The nanobody covered a surface of the competence protein ComEA from Pelagibaculum spongiae that was made up of a helix face, the loop following it, a short polar segment nearer the N-terminus, and the C-terminal tail. Binding effects were estimated by computer, and every structure and outcome described here was modelled rather than measured.

The target sequence, possibly a single domain of the protein, was: MATAESSTKSTLAQTAVQAESVIDINQASAEQIADALKGVGLSKAQAIVAYREVHGPFVKAEELIKVKGIGQSTVAKNIQRIQINLQ

The starting nanobody, 121 residues long, was: QVQLQESGGGLVQAGGSLRLSCAASRSTVSLFTMNWYRQPPGMQRELVATIGIGGTTKYADSVKGRFTISRDRARNTVYLQMNSLKPEDTGVYYCNARRYPSPYGPPEEYWGQGTQVTVSS

A model of the two together, with the target as the first chain:
């Protein structure tokens, strides 16, 4: 009864939260970035990786706009999938 | 293999200053971006400042204007000058060296052991 309901809801909530914070933009490979971010293919993902190699890790998600081909709308639709801080 | 060792942490009153140092064991660290992270009590480790290979610096909004990262390539050492300290700056500060040898593989990354900074009100 209550135990089964609680476990089911908790599992779904944990899954949703983890799915929305899937990748660390400063750790992920170009392929992982392209797989995780909507509207970001391999070419744009390679540009993201090239940017962080030259300029250092991103300090906030909005910095992605400086990468060629990445605009504010792309960042906004992916904001919950982008992790900047490490665990 | 690069080893990083932080120093310069301690207890300081709000408004005060500290200078953290991060000594690297190998000169190959000059090929890496150098980063300072901090972990406040009970919170996630967060990026505070970075200095790129060419010397470009970036800062988290919470520390902009108060903290300055610099590096001494001859001594293989990176510094974090921390001014106008606030209790919110309390945490363990970690030095990090990172580079991306391939866009398709994992980053090559080294961490120090951390140094405690405690800012009292």

Residues are numbered sequentially along each chain, not by an antibody convention. In the starting model, the binder's CDR3 lay across the target's Asn26 to Glu31 and the helix face from Gln46 to Glu53. CDR1 and CDR2 met the target loop around Pro57, while framework residues reached that loop and the tail at Asn85 and Leu86. Each trial introduced mutations into the best design so far, termed the parent, and was compared with it.

Trial 1 introduced Tyr100→Asn in CDR3. The tyrosine had hydrogen-bonded to the backbone of the target's Asn26 and rested against Asn26, Arg52 and Glu53. Computed binding went down sharply, and the variant could not be placed reliably on the target. Asparagine can form hydrogen bonds but is much shorter, so the likely cost was the loss of a ring that reached the backbone while covering the stems of two long, charged side chains.

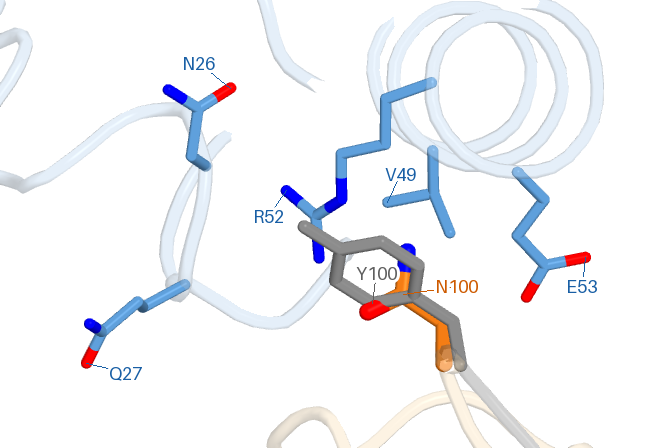
Tyr100→Asn near Asn26, Arg52 and Glu53, with the old side chain in gray, the new one in orange and target residues in blue. Only one of the repeated predictions is pictured each time, with dashes for its possible hydrogen bonds; the discussion ignores those that don't recur across predictions.

Trial 2 combined Asn35→Tyr, Lys58→Thr and Arg98→Tyr. The binder's Asn35 had lain against the target's Pro57, and Arg98 had only grazed Asn26, Gln27 and Pro57. Lys58, in CDR2, had hydrogen-bonded to the backbone of target residues His55, Gly56 and Pro57, touched Val59 and formed a salt bridge with Glu63. The result was a large drop in computed binding, with no dependable model of the complex. Threonine lacks both the reach and the charge of lysine, although crowding by the new tyrosines could also have contributed.

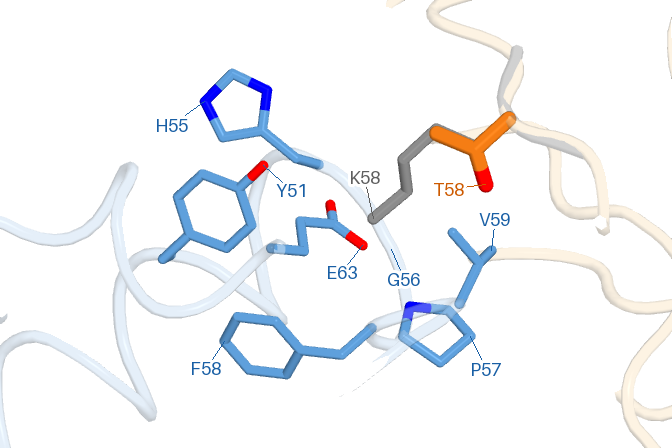
Lys58→Thr beside the target's His55 to Val59 and Glu63, with the variant laid onto the parent's pose.

Trial 3 made Tyr59→Leu, Tyr100→Trp and Glu109→Trp. Tyr59 had been in marginal contact with the target's Val59, Tyr100 had bridged Asn26 and the helix, and Glu109 had hydrogen-bonded to Gln27. Computed binding fell steeply and the binder's position became uncertain. Tryptophan keeps an aromatic ring at position 100 but lacks the hydroxyl, and at 109 it cannot accept a hydrogen bond as a carboxylate does. Either loss might have mattered.

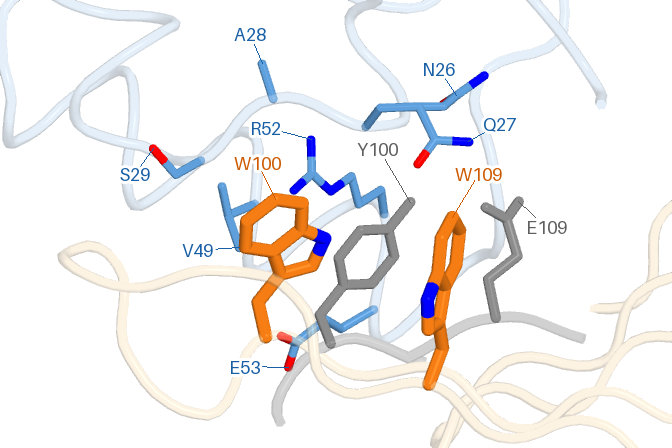
Tyr100→Trp and Glu109→Trp near the target's Asn26 to Ser29, Arg52 and Glu53.

In trial 4 the mutations were Gly52→Tyr, Lys58→Gln and Glu109→Gln. The glycine had just reached the target's Val54, while Lys58 and Glu109 had made their polar contacts with the loop and Gln27, respectively. Computed binding went far down, and no clear arrangement emerged. Glutamine is polar but neutral, so it could not have kept the salt bridge to Glu63. A tyrosine in place of glycine may also have demanded more room than was available.

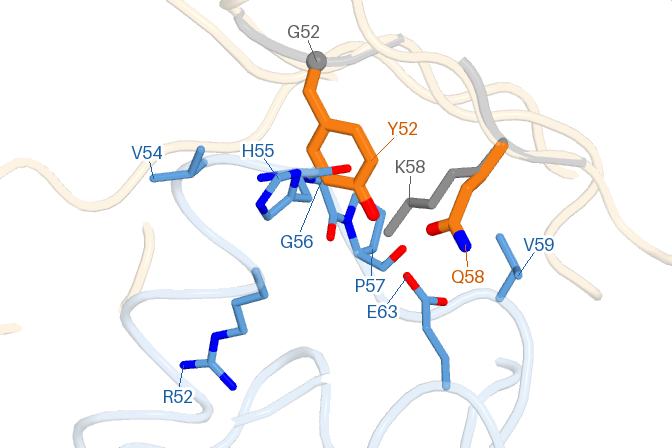
Lys58→Gln and Gly52→Tyr near the target's Val54 to Pro57 and Glu63, with the variant superimposed on the parent's pose.

Trial 5 changed Arg98→Met in CDR3, where the arginine had brushed the target's Asn26, Gln27 and Pro57. Computed binding went up, and this variant became the parent. Met98 settled against Pro57, while the binder's Thr50 lost contact with that proline and Tyr100 no longer leaned on Asn26, though it kept its hydrogen bond. A flexible, nonpolar side chain probably suited the proline ring better than a charged group with no salt-bridge partner on the target.

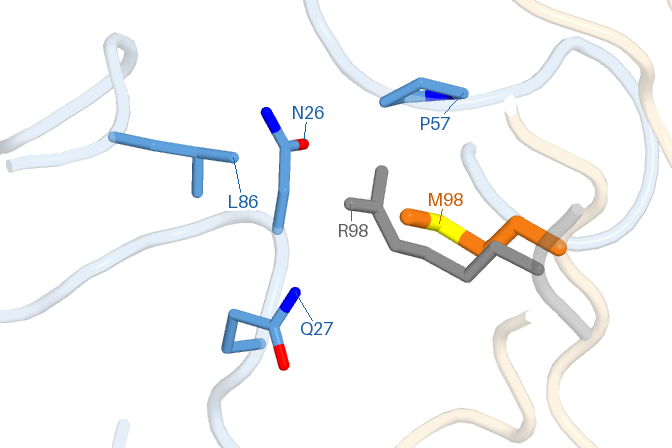
Arg98→Met among the target's Asn26, Gln27, Pro57 and Leu86.

Trial 6 brought together Thr33→Ile, Gly52→Tyr and Ile53→Leu. Thr33 had rested on the target's Gly56, Gly52 had skirted Val54 and His55, and Ile53 had shared a backbone hydrogen bond with Val54. A large fall in computed binding followed, without a credible placement of the binder. Gly52→Tyr was common to this trial and trial 4, suggesting that a bulky ring could push apart closely apposed backbones, but it was not tested alone.

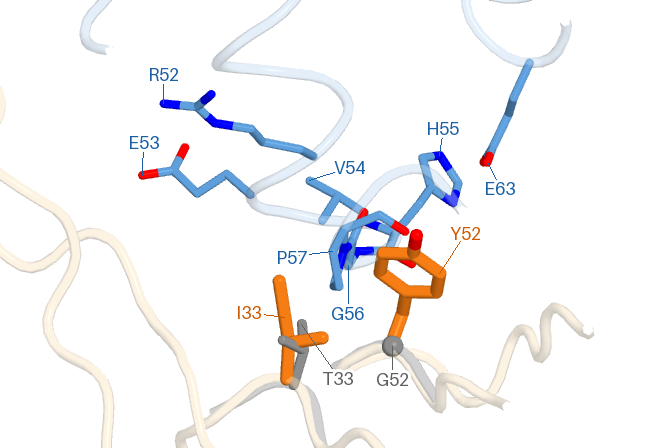
Gly52→Tyr and Thr33→Ile against the target's Arg52 to Pro57, with the variant laid onto the parent's pose.

Trial 7 comprised Leu31→Lys, Lys58→Gln and the reversion Met98→Arg. Leu31 had made no persistent contact with the target, Lys58 had engaged the loop and Glu63, and Met98 had lain on Pro57. Computed binding dropped heavily, leaving the complex unresolved. The starting design had held a pose with Arg98, so the reversion alone seemed an insufficient explanation, and removal of the charge at position 58 was the stronger suspect.

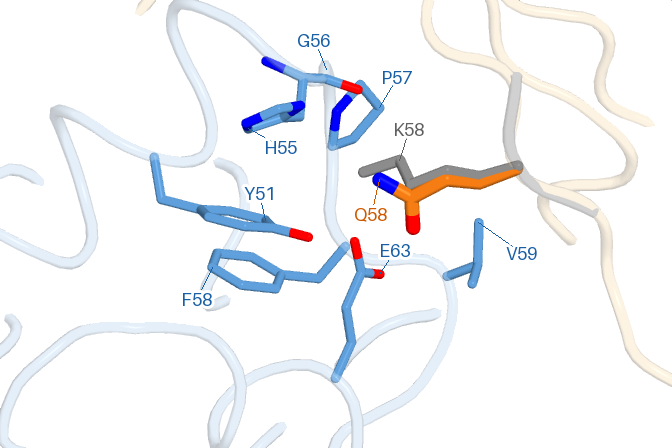
Lys58→Gln near the target's His55 to Val59 and Glu63, with the variant shown in the parent's pose.

Trial 8 introduced Lys58→Asn, Pro103→Val and Tyr104→Ser. Lys58 had again linked the target loop and Glu63. In CDR3, Pro103 had touched the target's Val49 and formed a backbone hydrogen bond with Ala30, and Tyr104 had hydrogen-bonded to Gln46. Computed binding was much lower, and the modelling did not settle on a pose. Two polar side chains had been shortened and a rigid proline removed, so separate parts of the interface may have been weakened together.

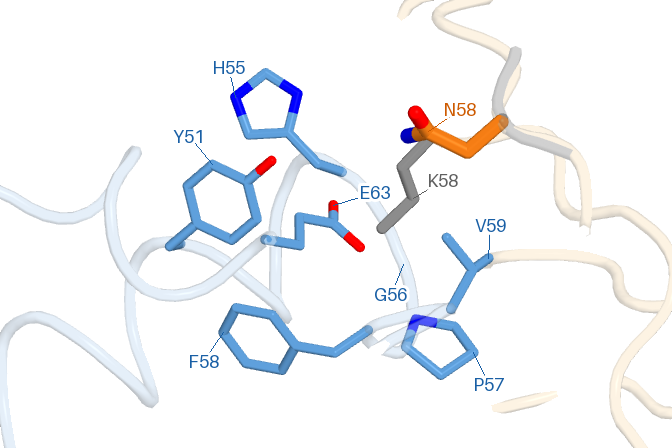
Lys58→Asn beside the target's His55 to Val59 and Glu63, with the variant overlaid on the parent's pose.

Trial 9 altered CDR3 with Tyr100→Ile, Pro103→Glu and Tyr104→Gln. The original residues had contacted, in order, the target's Asn26, Arg52 and Glu53; Ala30 and Val49; and Gln46. Computed binding declined sharply, and no trustworthy complex was obtained. Isoleucine could not supply the tyrosine's hydrogen bond, and glutamate would have brought a charge next to nonpolar Val49, though their effects could not be separated.

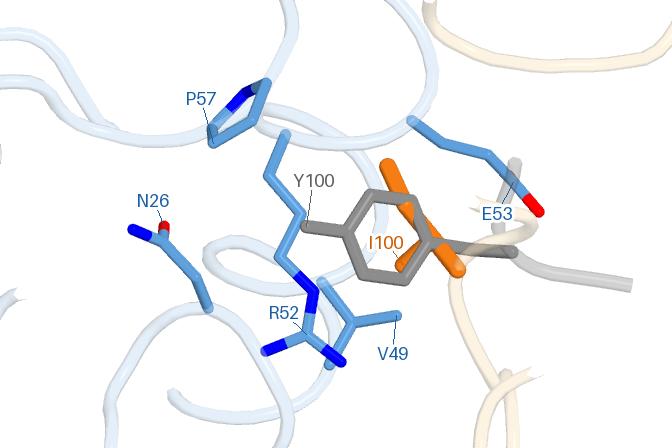
Tyr100→Ile near the target's Asn26, Val49, Arg52 and Glu53.

Trial 10 used Lys58→Arg, Tyr100→Val and Pro103→Asn, replacing the residues that had met the target's loop backbone and Glu63, its Asn26 and helix face, and its Ala30 and Val49. Computed binding again went down by a wide margin, with the binder's location in doubt. Arginine retained the positive charge, but its broad, flat end may not have fitted where lysine's compact amine did. The CDR3 mutations could equally have accounted for the result.

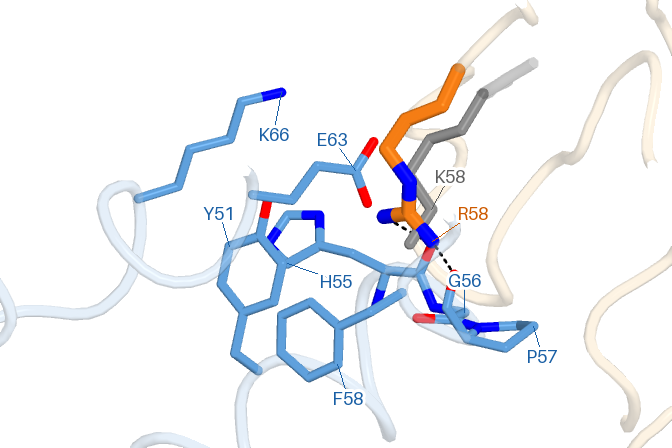
Lys58→Arg near the target's His55 to Phe58, Glu63 and Lys66.

Trial 11 combined Ile53→Phe, Tyr100→Trp and Glu109→Asp. These binder positions had hydrogen-bonded to the target's Val54, Asn26 and Gln27, respectively, the first through its backbone. The variant lost much of its computed binding and had no well-defined pose. Although tryptophan remained aromatic and aspartate acidic, both would have shifted the hydrogen-bonding atoms, hinting that geometry mattered here as well as chemical class.

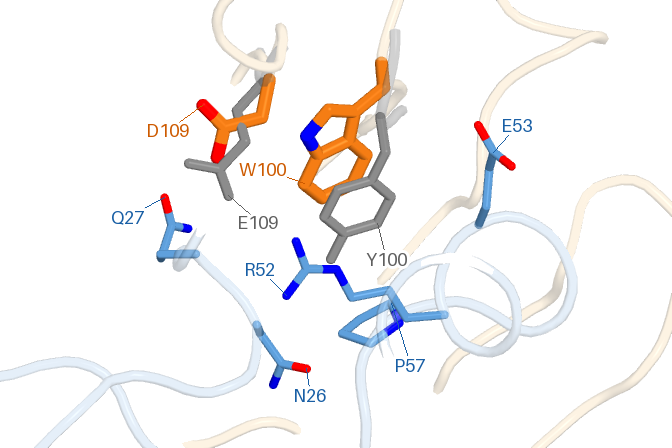
Tyr100→Trp and Glu109→Asp near the target's Asn26, Gln27, Arg52 and Glu53, with the variant laid onto the parent's pose.

Trial 12 tested Pro103→Asn alone, at the residue that had rested on the target's Val49 and hydrogen-bonded through its backbone to Ala30. Computed binding went down steeply, and the binder could no longer be positioned with confidence. Asparagine has the same backbone carbonyl, so the proline's value probably lay in holding the loop in shape and presenting a nonpolar ring to Val49. This reading also agreed with the valine and glutamate variants.

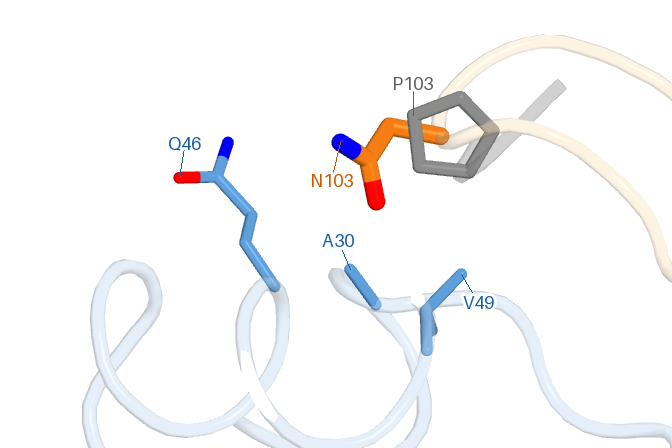
Pro103→Asn beside the target's Ala30, Gln46 and Val49.

Trial 13 made Thr33→Ile, Gly52→Pro and Gly105→Ser. Thr33 had lain on the target's Gly56, Gly52 had lightly touched Val54 and His55, and Gly105 had grazed Ser29. Computed binding rose, and all three mutations passed into the new parent. Ile33 stayed on Gly56, Pro52 now pressed against His55, and Ser105 remained at the fringe of Ser29. The binder's Asp61 came to rest against the target's Lys60, while the backbone hydrogen bond from Ile53 to Val54 was lost. A compact proline may have added contact and stiffened CDR2, but no mutation could be credited individually. Thr33→Ile was evidently tolerated here, which pointed to its companions as the likelier problem in trial 6.

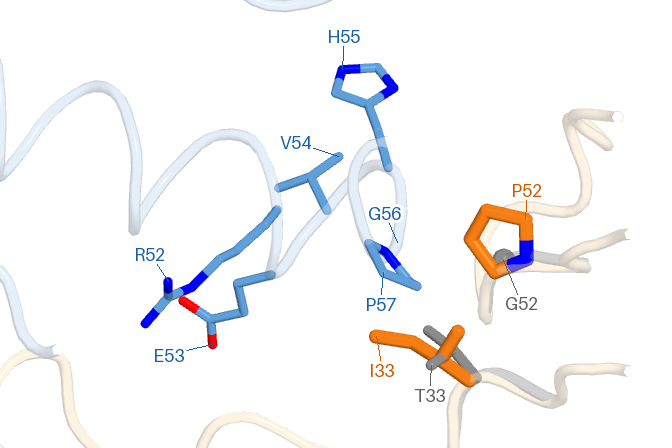
Thr33→Ile and Gly52→Pro along the target's Arg52 to Pro57, with the old binder laid onto the new pose.

Trial 14 introduced Lys58→Tyr alone, replacing the side chain that had bonded to the target backbone from His55 to Pro57, touched Val59 and paired with Glu63. Computed binding fell a long way, and no convincing complex remained. A neutral ring presumably could not replace an amine able to donate several hydrogen bonds while balancing an acid. This result supported a role for position 58 in the earlier losses with threonine, glutamine, asparagine and arginine.

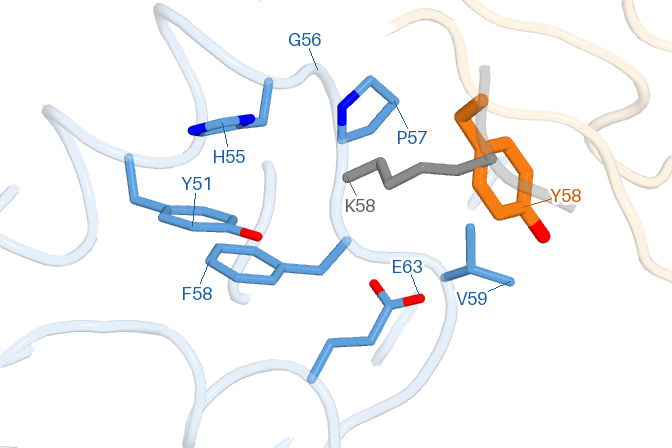
Lys58→Tyr near the target's Tyr51, His55 to Val59 and Glu63.

Trial 15 changed the adjacent binder residue, Tyr59→Arg, which had only skimmed the target's Val59. Computed binding was essentially unchanged, and the parent was retained. Arginine made the same slight contact, and in the framework Glu46 replaced Gln44 against the target's Asn85. The side chain at position 59 probably contributed little to the interface.

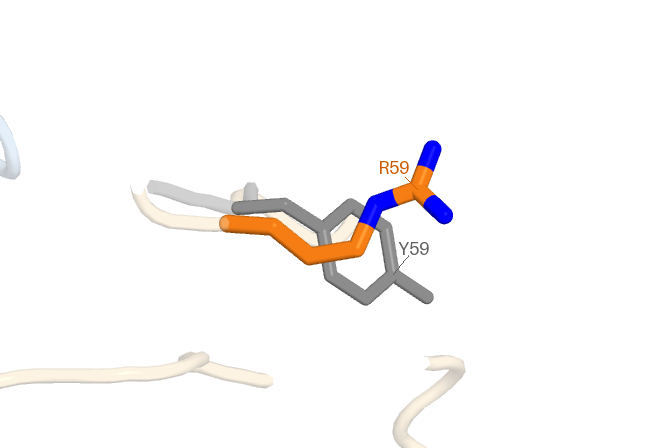
Tyr59→Arg, with no target residue close enough to be drawn.

Trial 16 combined Pro52→Arg, Tyr59→Leu and Pro107→Gly. Pro52 had lain against the target's His55, Tyr59 had been peripheral to Val59, and Pro107 had rested on Gln27. Computed binding went down greatly, and the pose was indeterminate. Given the tolerance of position 59 for arginine, the proline replacements were the likelier causes. Arginine, like tyrosine, may have been too large at 52, and glycine at 107 would have removed a contact and loosened CDR3.

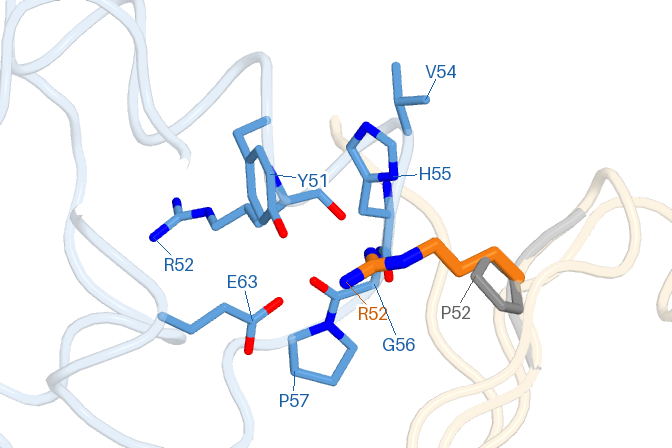
Pro52→Arg near the target's Val54 to Pro57 and Glu63, with the variant superimposed on the parent's pose.

The best design was therefore that of trial 13, which carried Thr33→Ile, Gly52→Pro, Arg98→Met and Gly105→Ser. Its computed binding was far above that of the starting nanobody, although its interface was predicted with only moderate confidence.

Its sequence was: QVQLQESGGGLVQAGGSLRLSCAASRSTVSLFIMNWYRQPPGMQRELVATIPIGGTTKYADSVKGRFTISRDRARNTVYLQMNSLKPEDTGVYYCNAMRYPSPYSPPEEYWGQGTQVTVSS

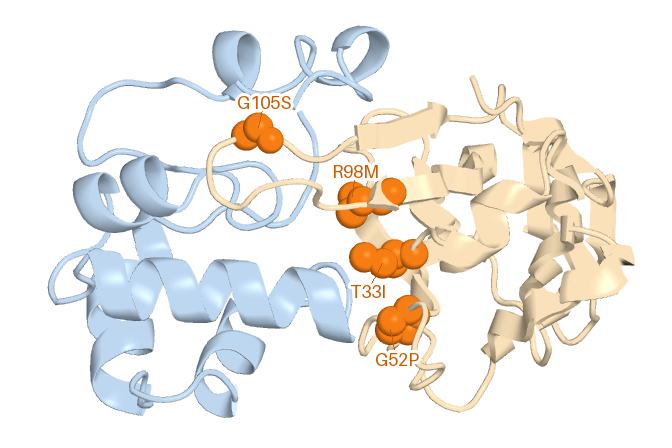
The final complex, with the target in pale blue, the binder in pale orange and the side chains that differ from the start as orange spheres.

Taken together, the predictions favored keeping three binder residues, each of which was sensitive to a single mutation: Lys58, offering a positive amine to the target's loop backbone and Glu63; Tyr100, lying on Arg52 and Glu53 while hydrogen-bonding to Asn26; and Pro103, facing Ala30 and Val49. They also favored nonpolar cover for the target's His55 to Pro57, shown directly for Met98 and only jointly for Ile33 and Pro52. Pro107 and Glu109 at the target's Gln27 were changed only in combinations, and the framework contacts with Lys60 and the tail, including Tyr37 and Trp111 on Leu86, went untested. Position 59 appeared to offer some freedom. The changes to avoid, on these predictions, were replacing Lys58, Tyr100 or Pro103 and, less certainly, placing a large side chain at position 52.